# Designing an antibody against an Amycolatopsis ANTAR domain protein

A phenylalanine on one of the target's helices gives this site a hydrophobic patch among many charged side chains. The target is an ANTAR domain-containing protein from Amycolatopsis, and the binder is an antibody Fv.

Target sequence: MSETTLSPAASSGSPDPTDDVVAMRDRLRFYRSRAEQLQYALDHRLPIEQAKGILAERYQIDIDAAFELLRSFCRNNNMKIHDVARTLVVQPSEGDRRISC

Starting design: VH: EVQLVESGGNLVQPGGSLRLSCEVSGFTVSDYAMSWVRQAPGQGLEWLSIIYKRGSTDYAESVKDRFTISRPDSKNTLYLQMNSLRAEDTGTYFCAREDEEYYGILDVWGQGTTVTVSS VL: DIQMTQSPSSLSASVGDRVTITCQASQDISNDLNWYQQKPGKAPKLLIYGAKFLQTGVSSKFSGSGSGTHFTLTISSLQPEDIATYYCQQDDAGPTSFGGGTKVEIK

A model of the two together, with the target as the first chain:
């Protein structure tokens, strides 16, 4: 159960080649913007969620506590959270040494 | 309706202490990271402190060891205890809620309470 | 700590004008730049996050651009309700920091 047909809004009235170009440009802009928003969300969520899981398992703490540890470490050491998270995912032993208190 | 209301701003002498309150409605304060941000008269915004969902805290270097953020479990209220106040602490103090999905982004703010530190 | 420099510090423009405000970071902050609007006597309000994404409920007359160290906020057609001070904020590294603000007025 799910059949959804999406069509771009069609202009009414006399056909005008500039109207077709404008409508096509607007549709391209919409999908580009949506793709960029999804990419931004992935960049902010995925490496950090993976790092939270690694820290939670390593230190036997819950996910929220792991996130707070990661954020506090980065804030107090002037570090980018995404860089630290990616380091933990790729090289867990190196990242663990930098995070452990 | 989500709302933050600050209070407790007052005139104090240098070296004095003051406690600010932020009453929260429309959500449970412990479900979000919460911050204090100040604005000196005619100046920009300065982040001061955060309390995370699980209760751990961080502070800007300018207020570390003088200010304490807290969130008692039995109240839906955020506090900022300010000690050893200085003239440069004069300003409007806002509490702000961090967005649930995009950390670091302050999506809800109170209207602020004004602190004046002067002889 | 990352220093955020906004320019101009203030500007006046006519109703209907296109207004551009800039924000420059002391180091690369990728696209982790947010814009806030603070109307006189009011609290700040989030407009733009991630350099260019419009917050829910914010007019599409606002747009953001940039990455790295140079960012802009654009108001496509200035109206009286847009009289405010606009602040950028980085949330990429270390303690979050704000720009000094750009005050926008109508002449």
């Amino acid at each position: 159960m799910s059949e959804t047909t999406l069509s771009p809004a069609a202009s009414s009235g006399s056909p005008d080649p500039t109207d077709d170009v404008v409508a096509m440009r607007d549709r391209l802009r919409f999908y580009r913007s949506r793709a960029e928003q999804l990419q931004y969300a992935l960049d902010h969520r995925l490496p950090i969620e993976q790092a939270k899981g690694i820290l939670a398992e390593r230190y036997q703490i819950d996910i929220d506590a792991a996130f707070e540890l990661l954020r506090s470490f980065c804030r107090n050491n002037n570090m980018k959270i995404h860089d630290v998270a990616r380091t933990l995912v790729v090289q867990p032993s190196e990242g663990d040494r930098r995070i452990s208190c | 309706e989500v709302q933050l209301v600050e209070s407790g701003g007052n005139l104090v002498q240098p070296g004095g202490s003051l406690r600010l309150s932020c009453e929260v409605s429309g959500f449970t304060v412990s479900d979000y990271a919460m911050s204090w941000v100040r604005q000196a008269p005619g100046q920009g915004l300065e982040w001061l402190s955060i309390i995370y969902k699980r209760g751990s805290t961080d502070y800007a270097e300018s207020v570390k060891d003088r200010f304490t953020i807290s969130r008692p479990d039995s109240k839906n209220t955020l506090y900022l205890q300010m000690n050893s106040l200085r003239a440069e602490d004069t300003g409007t103090y806002f509490c702000a809620r961090e967005d649930e999905e995009y950390y670091g982004i302050l999506d809800v703010w109170g209207q602020g309470t004004t602190v004046t530190v002067s002889s | 700590d990352i220093q955020m420099t906004q320019s101009p510090s203030s500007l006046s423009a006519s109703v209907g004008d296109r207004v551009t405000i800039t924000c420059q970071a002391s180091q690369d902050i990728s696209n982790d730049l947010n814009w806030y609007q603070q109307k006189p006597g009011k609290a700040p309000k989030l407009l733009i996050y991630g350099a260019k994404f419009l917050q829910t409920g914010v007019s599409s007359k606002f747009s953001g651009s940039g990455s790295g160290t140079h960012f802009t906020l654009t108001i496509s057609s200035l109206q009286p309700e847009d009289i405010a001070t606009y602040y950028c904020q980085q949330d990429d590294a270390g303690p979050t920091s704000f720009g000094g603000g750009t005050k926008v007025e109508i002449k």

All structures and binding outcomes here are computed, with no laboratory measurement behind them. Binder residues are marked VH or VL and numbered sequentially along each chain; unmarked residues belong to the target. Each step is compared with the template, the best design so far, and its mutations are dropped unless they form a new template.

1. VH glutamate 101, in CDR-H3, only grazes Arg45. If only predicted improvements count, does changing it to tryptophan qualify? It doesn't; predicted binding is flat. The tryptophan rests against Arg45 and makes a backbone hydrogen bond with it, apparently to little benefit.

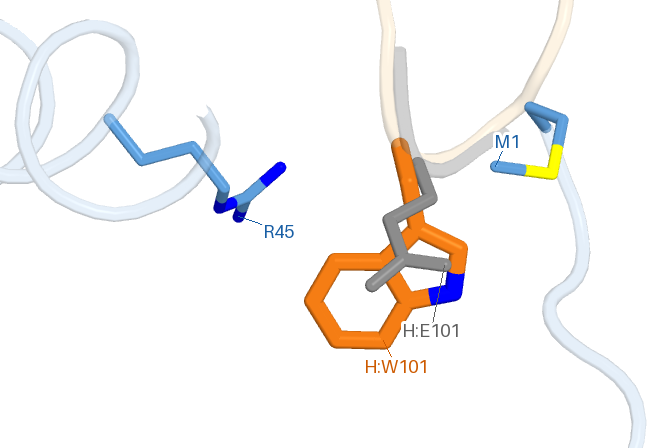
VH glutamate 101 to tryptophan near Met1 and Arg45, with the old side chain gray, the new one orange and the target's residues blue. In every panel, a dashed line is a polar contact in that particular model; the text counts only contacts that most of the models share.

2. Does VH glutamate 101 to aspartate, shortening the acid that brushes Arg45, gain or lose affinity? Neither; predicted affinity is conserved. The aspartate forms a salt bridge with Arg45, but solvent may weaken the pairing.

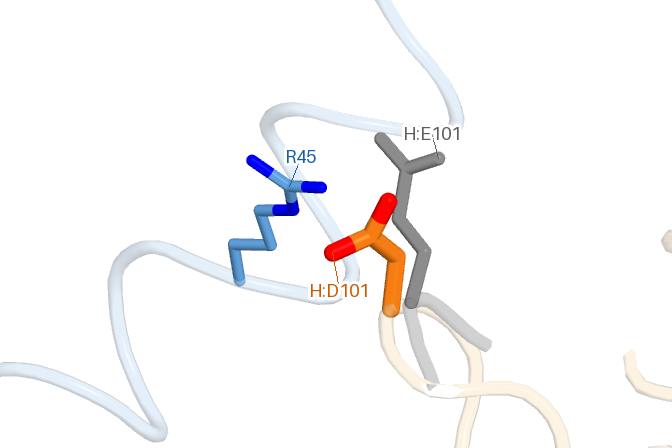
VH glutamate 101 to aspartate beside Arg45.

3. In CDR-L2, VL Gly50 skims Tyr40 and VL Phe53 lies against Glu36, Gln37 and Tyr40; in CDR-L3, VL Ala93 touches Lys80. Would VL glycine 50 to threonine, phenylalanine 53 to leucine and alanine 93 to tyrosine together be a gain or a loss? A predicted gain, and this becomes the template. The threonine contacts Tyr40 and His44, with a backbone hydrogen bond to Tyr40. The leucine covers Gln37, Tyr40 and Ala41, and the tyrosine spans Asn78, Met79 and Lys80. Fuller packing probably outweighs a lost salt bridge between VL Lys52 and Glu36, though no single mutation can take the credit.

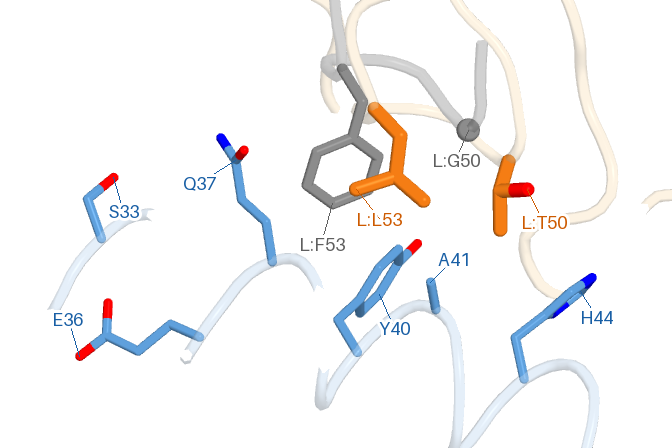
VL phenylalanine 53 to leucine and glycine 50 to threonine near Gln37, Tyr40, Ala41 and His44.

4. VH Tyr52 contacts Glu68, Arg71 and Arg75, VH Glu98 pairs with Arg71, and VL Asp92 engages Lys80, Ile81 and His82. Should VH tyrosine 52 to glutamine, VH glutamate 98 to lysine and VL aspartate 92 to leucine be considered a gain-of-binding variant? No, predicted binding falls steeply, and no reliable complex emerges. A lysine facing Arg71 may be repelled, but the mutations cannot be separated.

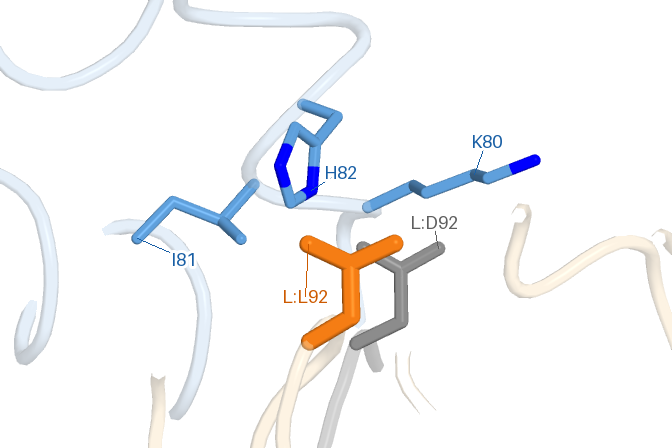
VL aspartate 92 to leucine, overlaid on the template's pose near Lys80, Ile81 and His82.

5. VH Ser56, in CDR-H2, hydrogen-bonds to Glu68. What is the impact of VH serine 56 to alanine? Predicted binding strength is essentially unaffected. Alanine loses the bond and hardly reaches Glu68, suggesting that the hydroxyl contributes little.

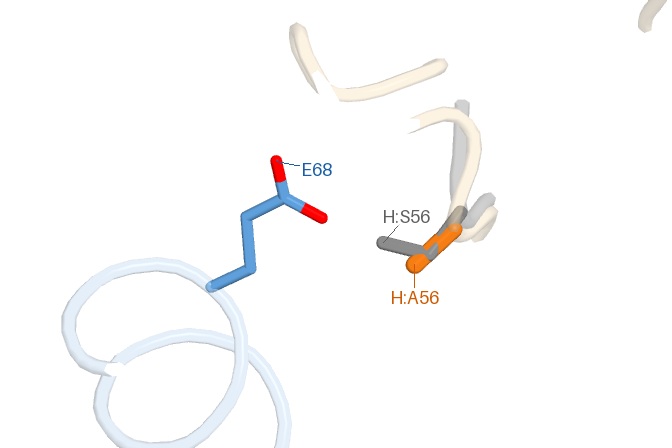
VH serine 56 to alanine beside Glu68.

6. VH Glu101 still only grazes Arg45. Would VH glutamate 101 to aspartate make the current template a stronger or weaker binder? Neither; the prediction is comparable to before. This time the aspartate also makes only glancing contact, so its salt bridge seems unreliable.

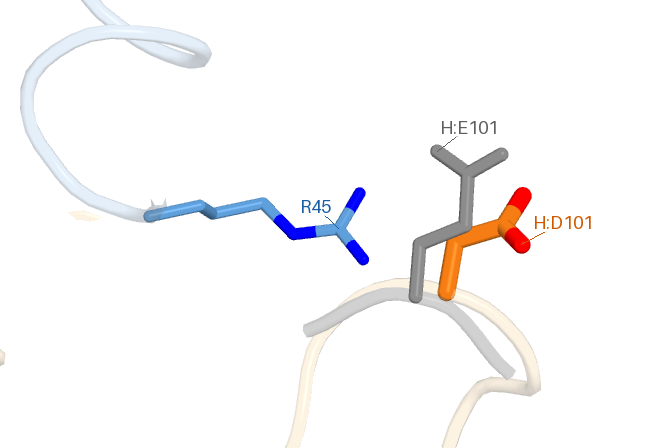
VH glutamate 101 to aspartate near Arg45.

7. VH Tyr52 lies against Glu68 and Arg71 and bonds to Arg75, VH Gly55 skims Glu68, and VH Tyr102 touches Ala41 and Arg45. Do VH tyrosine 52 to histidine, glycine 55 to aspartate and tyrosine 102 to tryptophan qualify as an improvement? They don't; predicted binding is flat. Histidine keeps the packing without the Arg75 bond, aspartate stays marginal, and tryptophan adds His44. Small gains and losses may cancel.

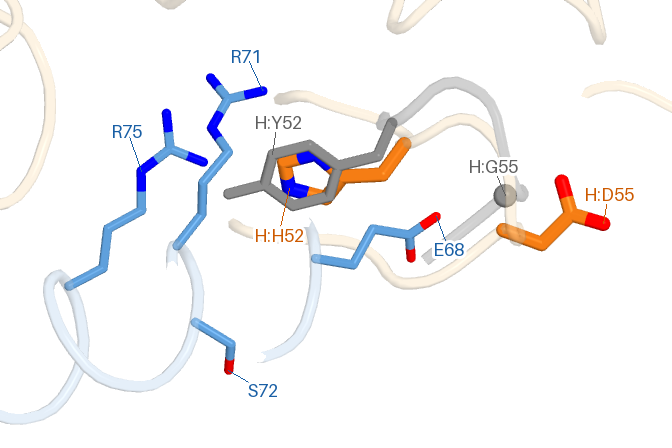
VH tyrosine 52 to histidine and glycine 55 to aspartate near Glu68, Arg71 and Arg75.

8. VH Lys53 pairs with Asp64, VL Lys52 touches Tyr40, and VL Asp92 engages Lys80, Ile81 and His82. With VH lysine 53 to histidine, VL lysine 52 to aspartate and VL aspartate 92 to serine, does the binder gain or lose affinity? It loses much of its predicted affinity, and its placement becomes uncertain. Giving up the Asp64 salt bridge is one possible cause.

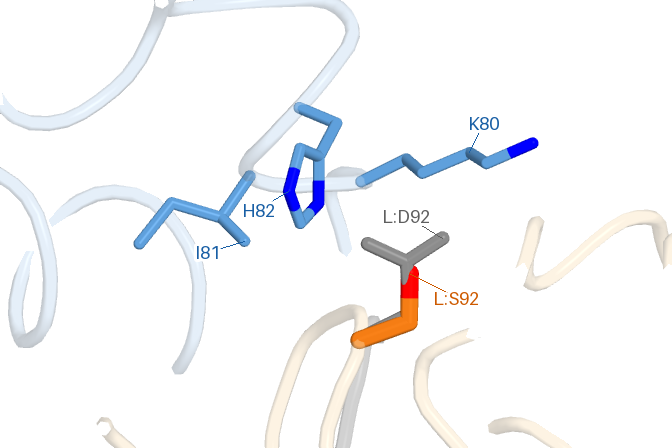
VL aspartate 92 to serine, overlaid on the template's pose near Lys80, Ile81 and His82.

9. VH Lys53 pairs with Asp64, VH Glu101 brushes Arg45, and VL Asn31 hydrogen-bonds to Tyr40 and His44. Would VH lysine 53 to tyrosine, VH glutamate 101 to tyrosine and VL asparagine 31 to tryptophan be a gain or a loss? A large predicted loss, with no trustworthy binding mode. Since VH position 101 has tolerated tryptophan, suspicion falls on the lost lysine charge or on crowding near Tyr40.

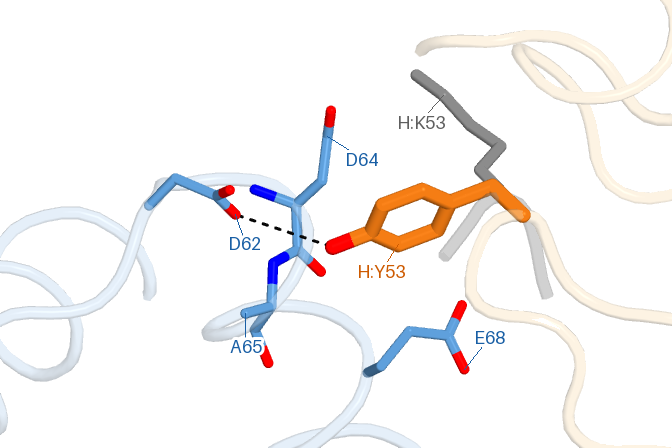
VH lysine 53 to tyrosine near Asp62, Asp64, Ala65 and Glu68.

10. VL Pro95, in CDR-L3, scarcely reaches Arg75 and Asn78. Should VL proline 95 to methionine be considered a gain-of-binding mutation? Yes, it gains predicted binding and gives the new template. Methionine lies against Arg75, where its flexible, nonpolar chain plausibly suits the arginine's aliphatic stem. Removing proline may also let the loop adjust.

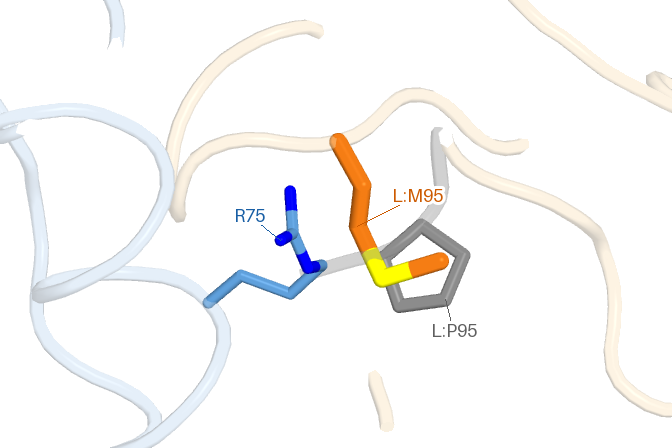
VL proline 95 to methionine beside Arg75, with the earlier binder overlaid on the new pose.

11. VH Glu101 now rests on Arg45 and makes a backbone hydrogen bond with it. What impact does VH glutamate 101 to aspartate have here? Predicted binding strength is about unchanged. A salt bridge replaces the hydrogen bond, apparently an even trade.

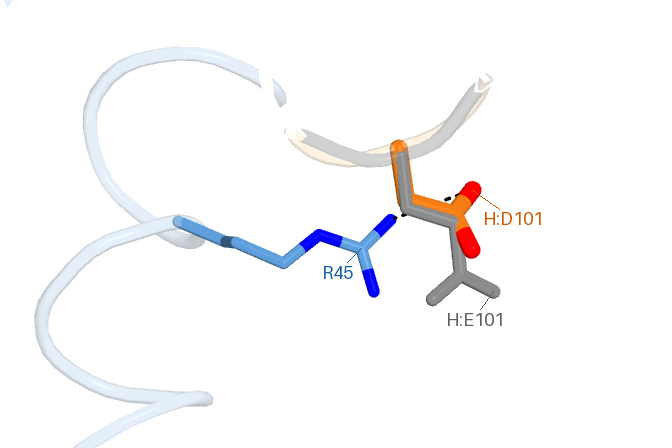
VH glutamate 101 to aspartate next to Arg45.

12. VH Ile50 grazes Arg71, VL Thr50 sits against Tyr40 and His44, and VL Asp92 contacts Lys80 and the Ile81 backbone. Would VH isoleucine 50 to arginine, VL threonine 50 to arginine and VL aspartate 92 to glutamate make a stronger or weaker binder? Far weaker by prediction, with no dependable docked structure. The longer side chains may crowd the interface, and positive charge near Arg71 could add repulsion.

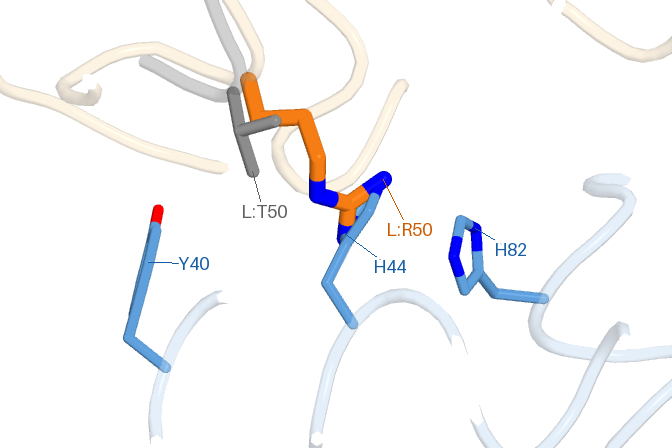
VL threonine 50 to arginine, overlaid on the template's pose near Tyr40, His44 and His82.

13. VL Asp92 touches Lys80 and hydrogen-bonds to the Ile81 backbone. Does VL aspartate 92 to alanine qualify as an improvement? It qualifies; predicted binding goes up, and this becomes the template. Alanine pairs backbone to backbone with Ile81, and elsewhere VH Arg54 gains a salt bridge with Asp64. A small nonpolar side chain may let the backbones meet without burying a charge. Losing this acid is therefore unlikely, by itself, to explain steps 4 and 8.

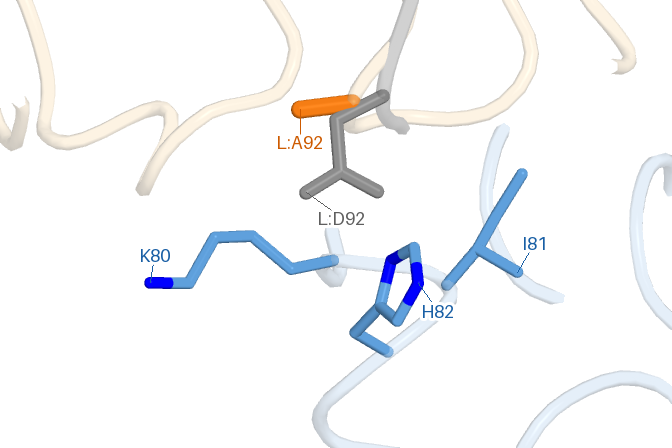
VL aspartate 92 to alanine near Lys80, Ile81 and His82.

14. In this template VH Glu101 leans on Arg45. Does VH glutamate 101 to aspartate gain or lose affinity? Neither; predicted affinity is conserved. Aspartate adds a salt bridge and a backbone hydrogen bond with Arg45, while VH Arg54 loses its bridge to Asp64. Extra contacts with Arg45 seem to count for little.

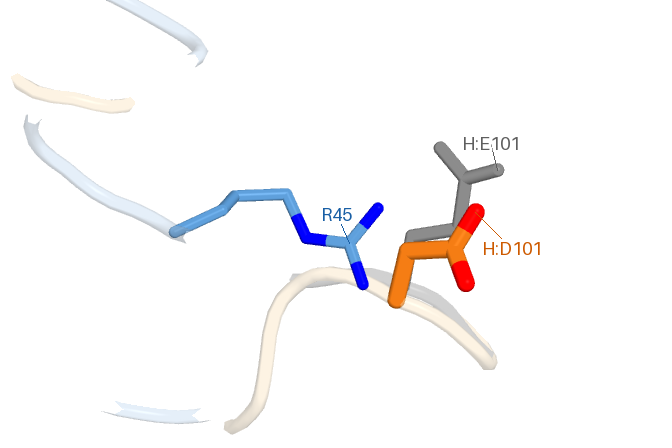
VH glutamate 101 to aspartate alongside Arg45.

15. VH Tyr52 contacts Glu68, Arg71 and Arg75, VH Ser56 bonds to Glu68, and VH Tyr103 nestles among Ile48, Phe67, Arg71, Ile81 and His82. Would VH tyrosine 52 to isoleucine, serine 56 to glutamine and tyrosine 103 to phenylalanine be a gain or a loss? Neither one, as modelled. Isoleucine still covers Glu68 and Arg71, glutamine bonds to Ser72, and phenylalanine retains Phe67, Arg71 and Ile81. VH Asp58 replaces VH Glu98 as the partner of Arg71. The main packing survives, which probably explains the tolerance.

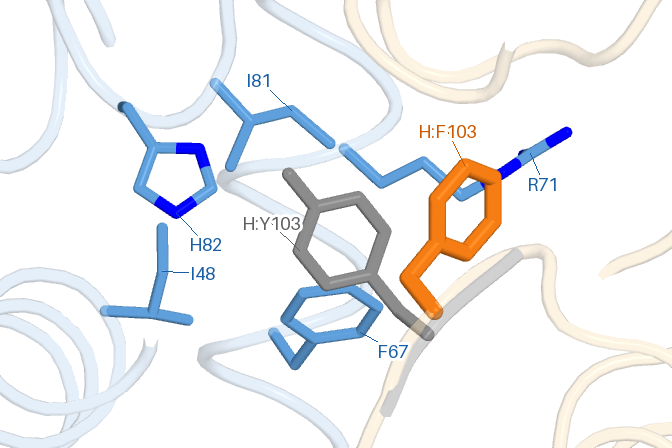
VH tyrosine 103 to phenylalanine among Ile48, Phe67, Arg71, Ile81 and His82.

16. VH Tyr103 occupies the Phe67 patch, VL Ser30 hydrogen-bonds to Lys80, and VL Leu53 covers Gln37, Tyr40 and Ala41. Should VH tyrosine 103 to serine, VL serine 30 to alanine and VL leucine 53 to alanine be considered a gain-of-binding variant? No, predicted binding drops sharply. VH Ser103 reaches only Phe67, VL Ala30 has no lasting contact, and VL Ala53 keeps only Gln37. Lost hydrophobic packing is the likely cause, though each mutation's share is unknown.

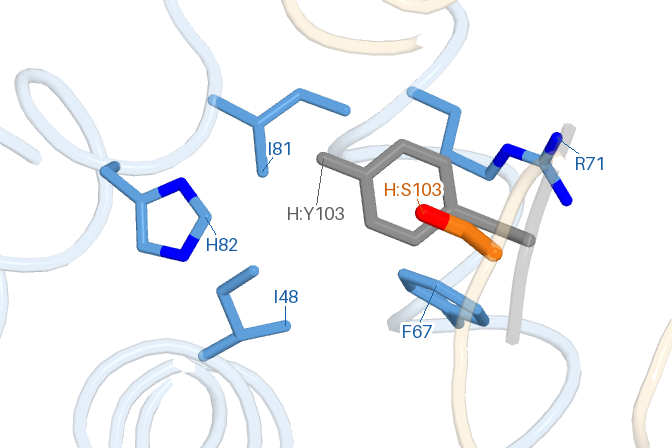
VH tyrosine 103 to serine among Ile48, Phe67, Arg71, Ile81 and His82.

17. VH Tyr103 touches Ile48, Phe67, Arg71, Ile81 and His82. What is the impact of VH tyrosine 103 to phenylalanine alone? Predicted binding strength is essentially unaffected. Phenylalanine keeps these partners except His82, suggesting that the ring does the work and the hydroxyl is dispensable.

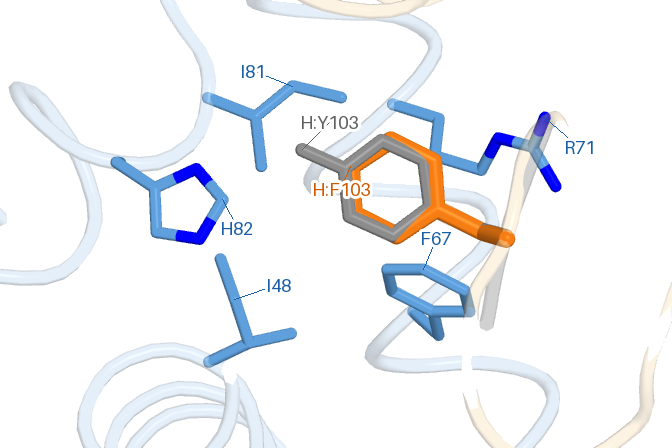
VH tyrosine 103 to phenylalanine with Ile48, Phe67, Arg71, Ile81 and His82.

The best design is the template from step 13, carrying VL Thr50, Leu53, Ala92, Tyr93 and Met95 with VH unchanged. It is predicted to bind far better than the start, although its modelled interface is only moderately confident.

Final design: VH: EVQLVESGGNLVQPGGSLRLSCEVSGFTVSDYAMSWVRQAPGQGLEWLSIIYKRGSTDYAESVKDRFTISRPDSKNTLYLQMNSLRAEDTGTYFCAREDEEYYGILDVWGQGTTVTVSS VL: DIQMTQSPSSLSASVGDRVTITCQASQDISNDLNWYQQKPGKAPKLLIYTAKLLQTGVSSKFSGSGSGTHFTLTISSLQPEDIATYYCQQDAYGMTSFGGGTKVEIK

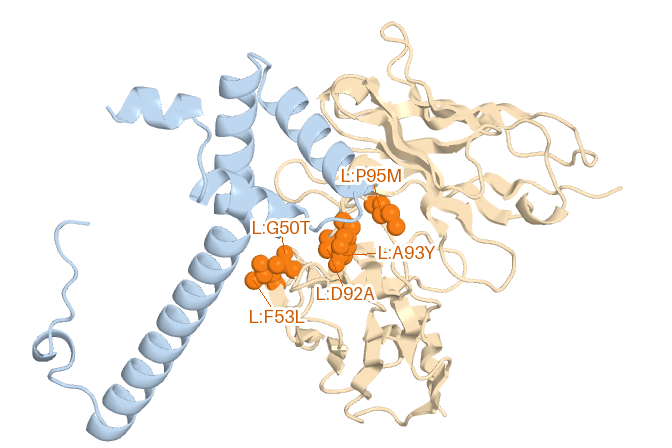
The final complex, with the target pale blue, the binder pale orange and side chains that differ from the start as orange spheres.

On this target, the predictions favor an aromatic ring at VH 103 against Phe67, Ile48 and Ile81. They favor a flexible nonpolar chain at VL 95 against Arg75, and alanine at VL 92, where the backbone meets Ile81. As a group, VL Thr50 and Leu53 around Tyr40 and VL Tyr93 across the loop from Asn78 to Lys80 also help.

Complementary charges appear worth keeping: VH Lys53 and Arg54 toward Asp62 and Asp64, and VH Asp58 and Glu98 toward Arg75 and Arg71. None is tested alone. VH positions 52, 56, 101 and 102 tolerate some substitution without predicted benefit. The combined mutations caution against positive charge near Arg71, bulky residues at VL 31 or 50, removing VH Lys53, and shrinking the side chains that cover Phe67 and Tyr40.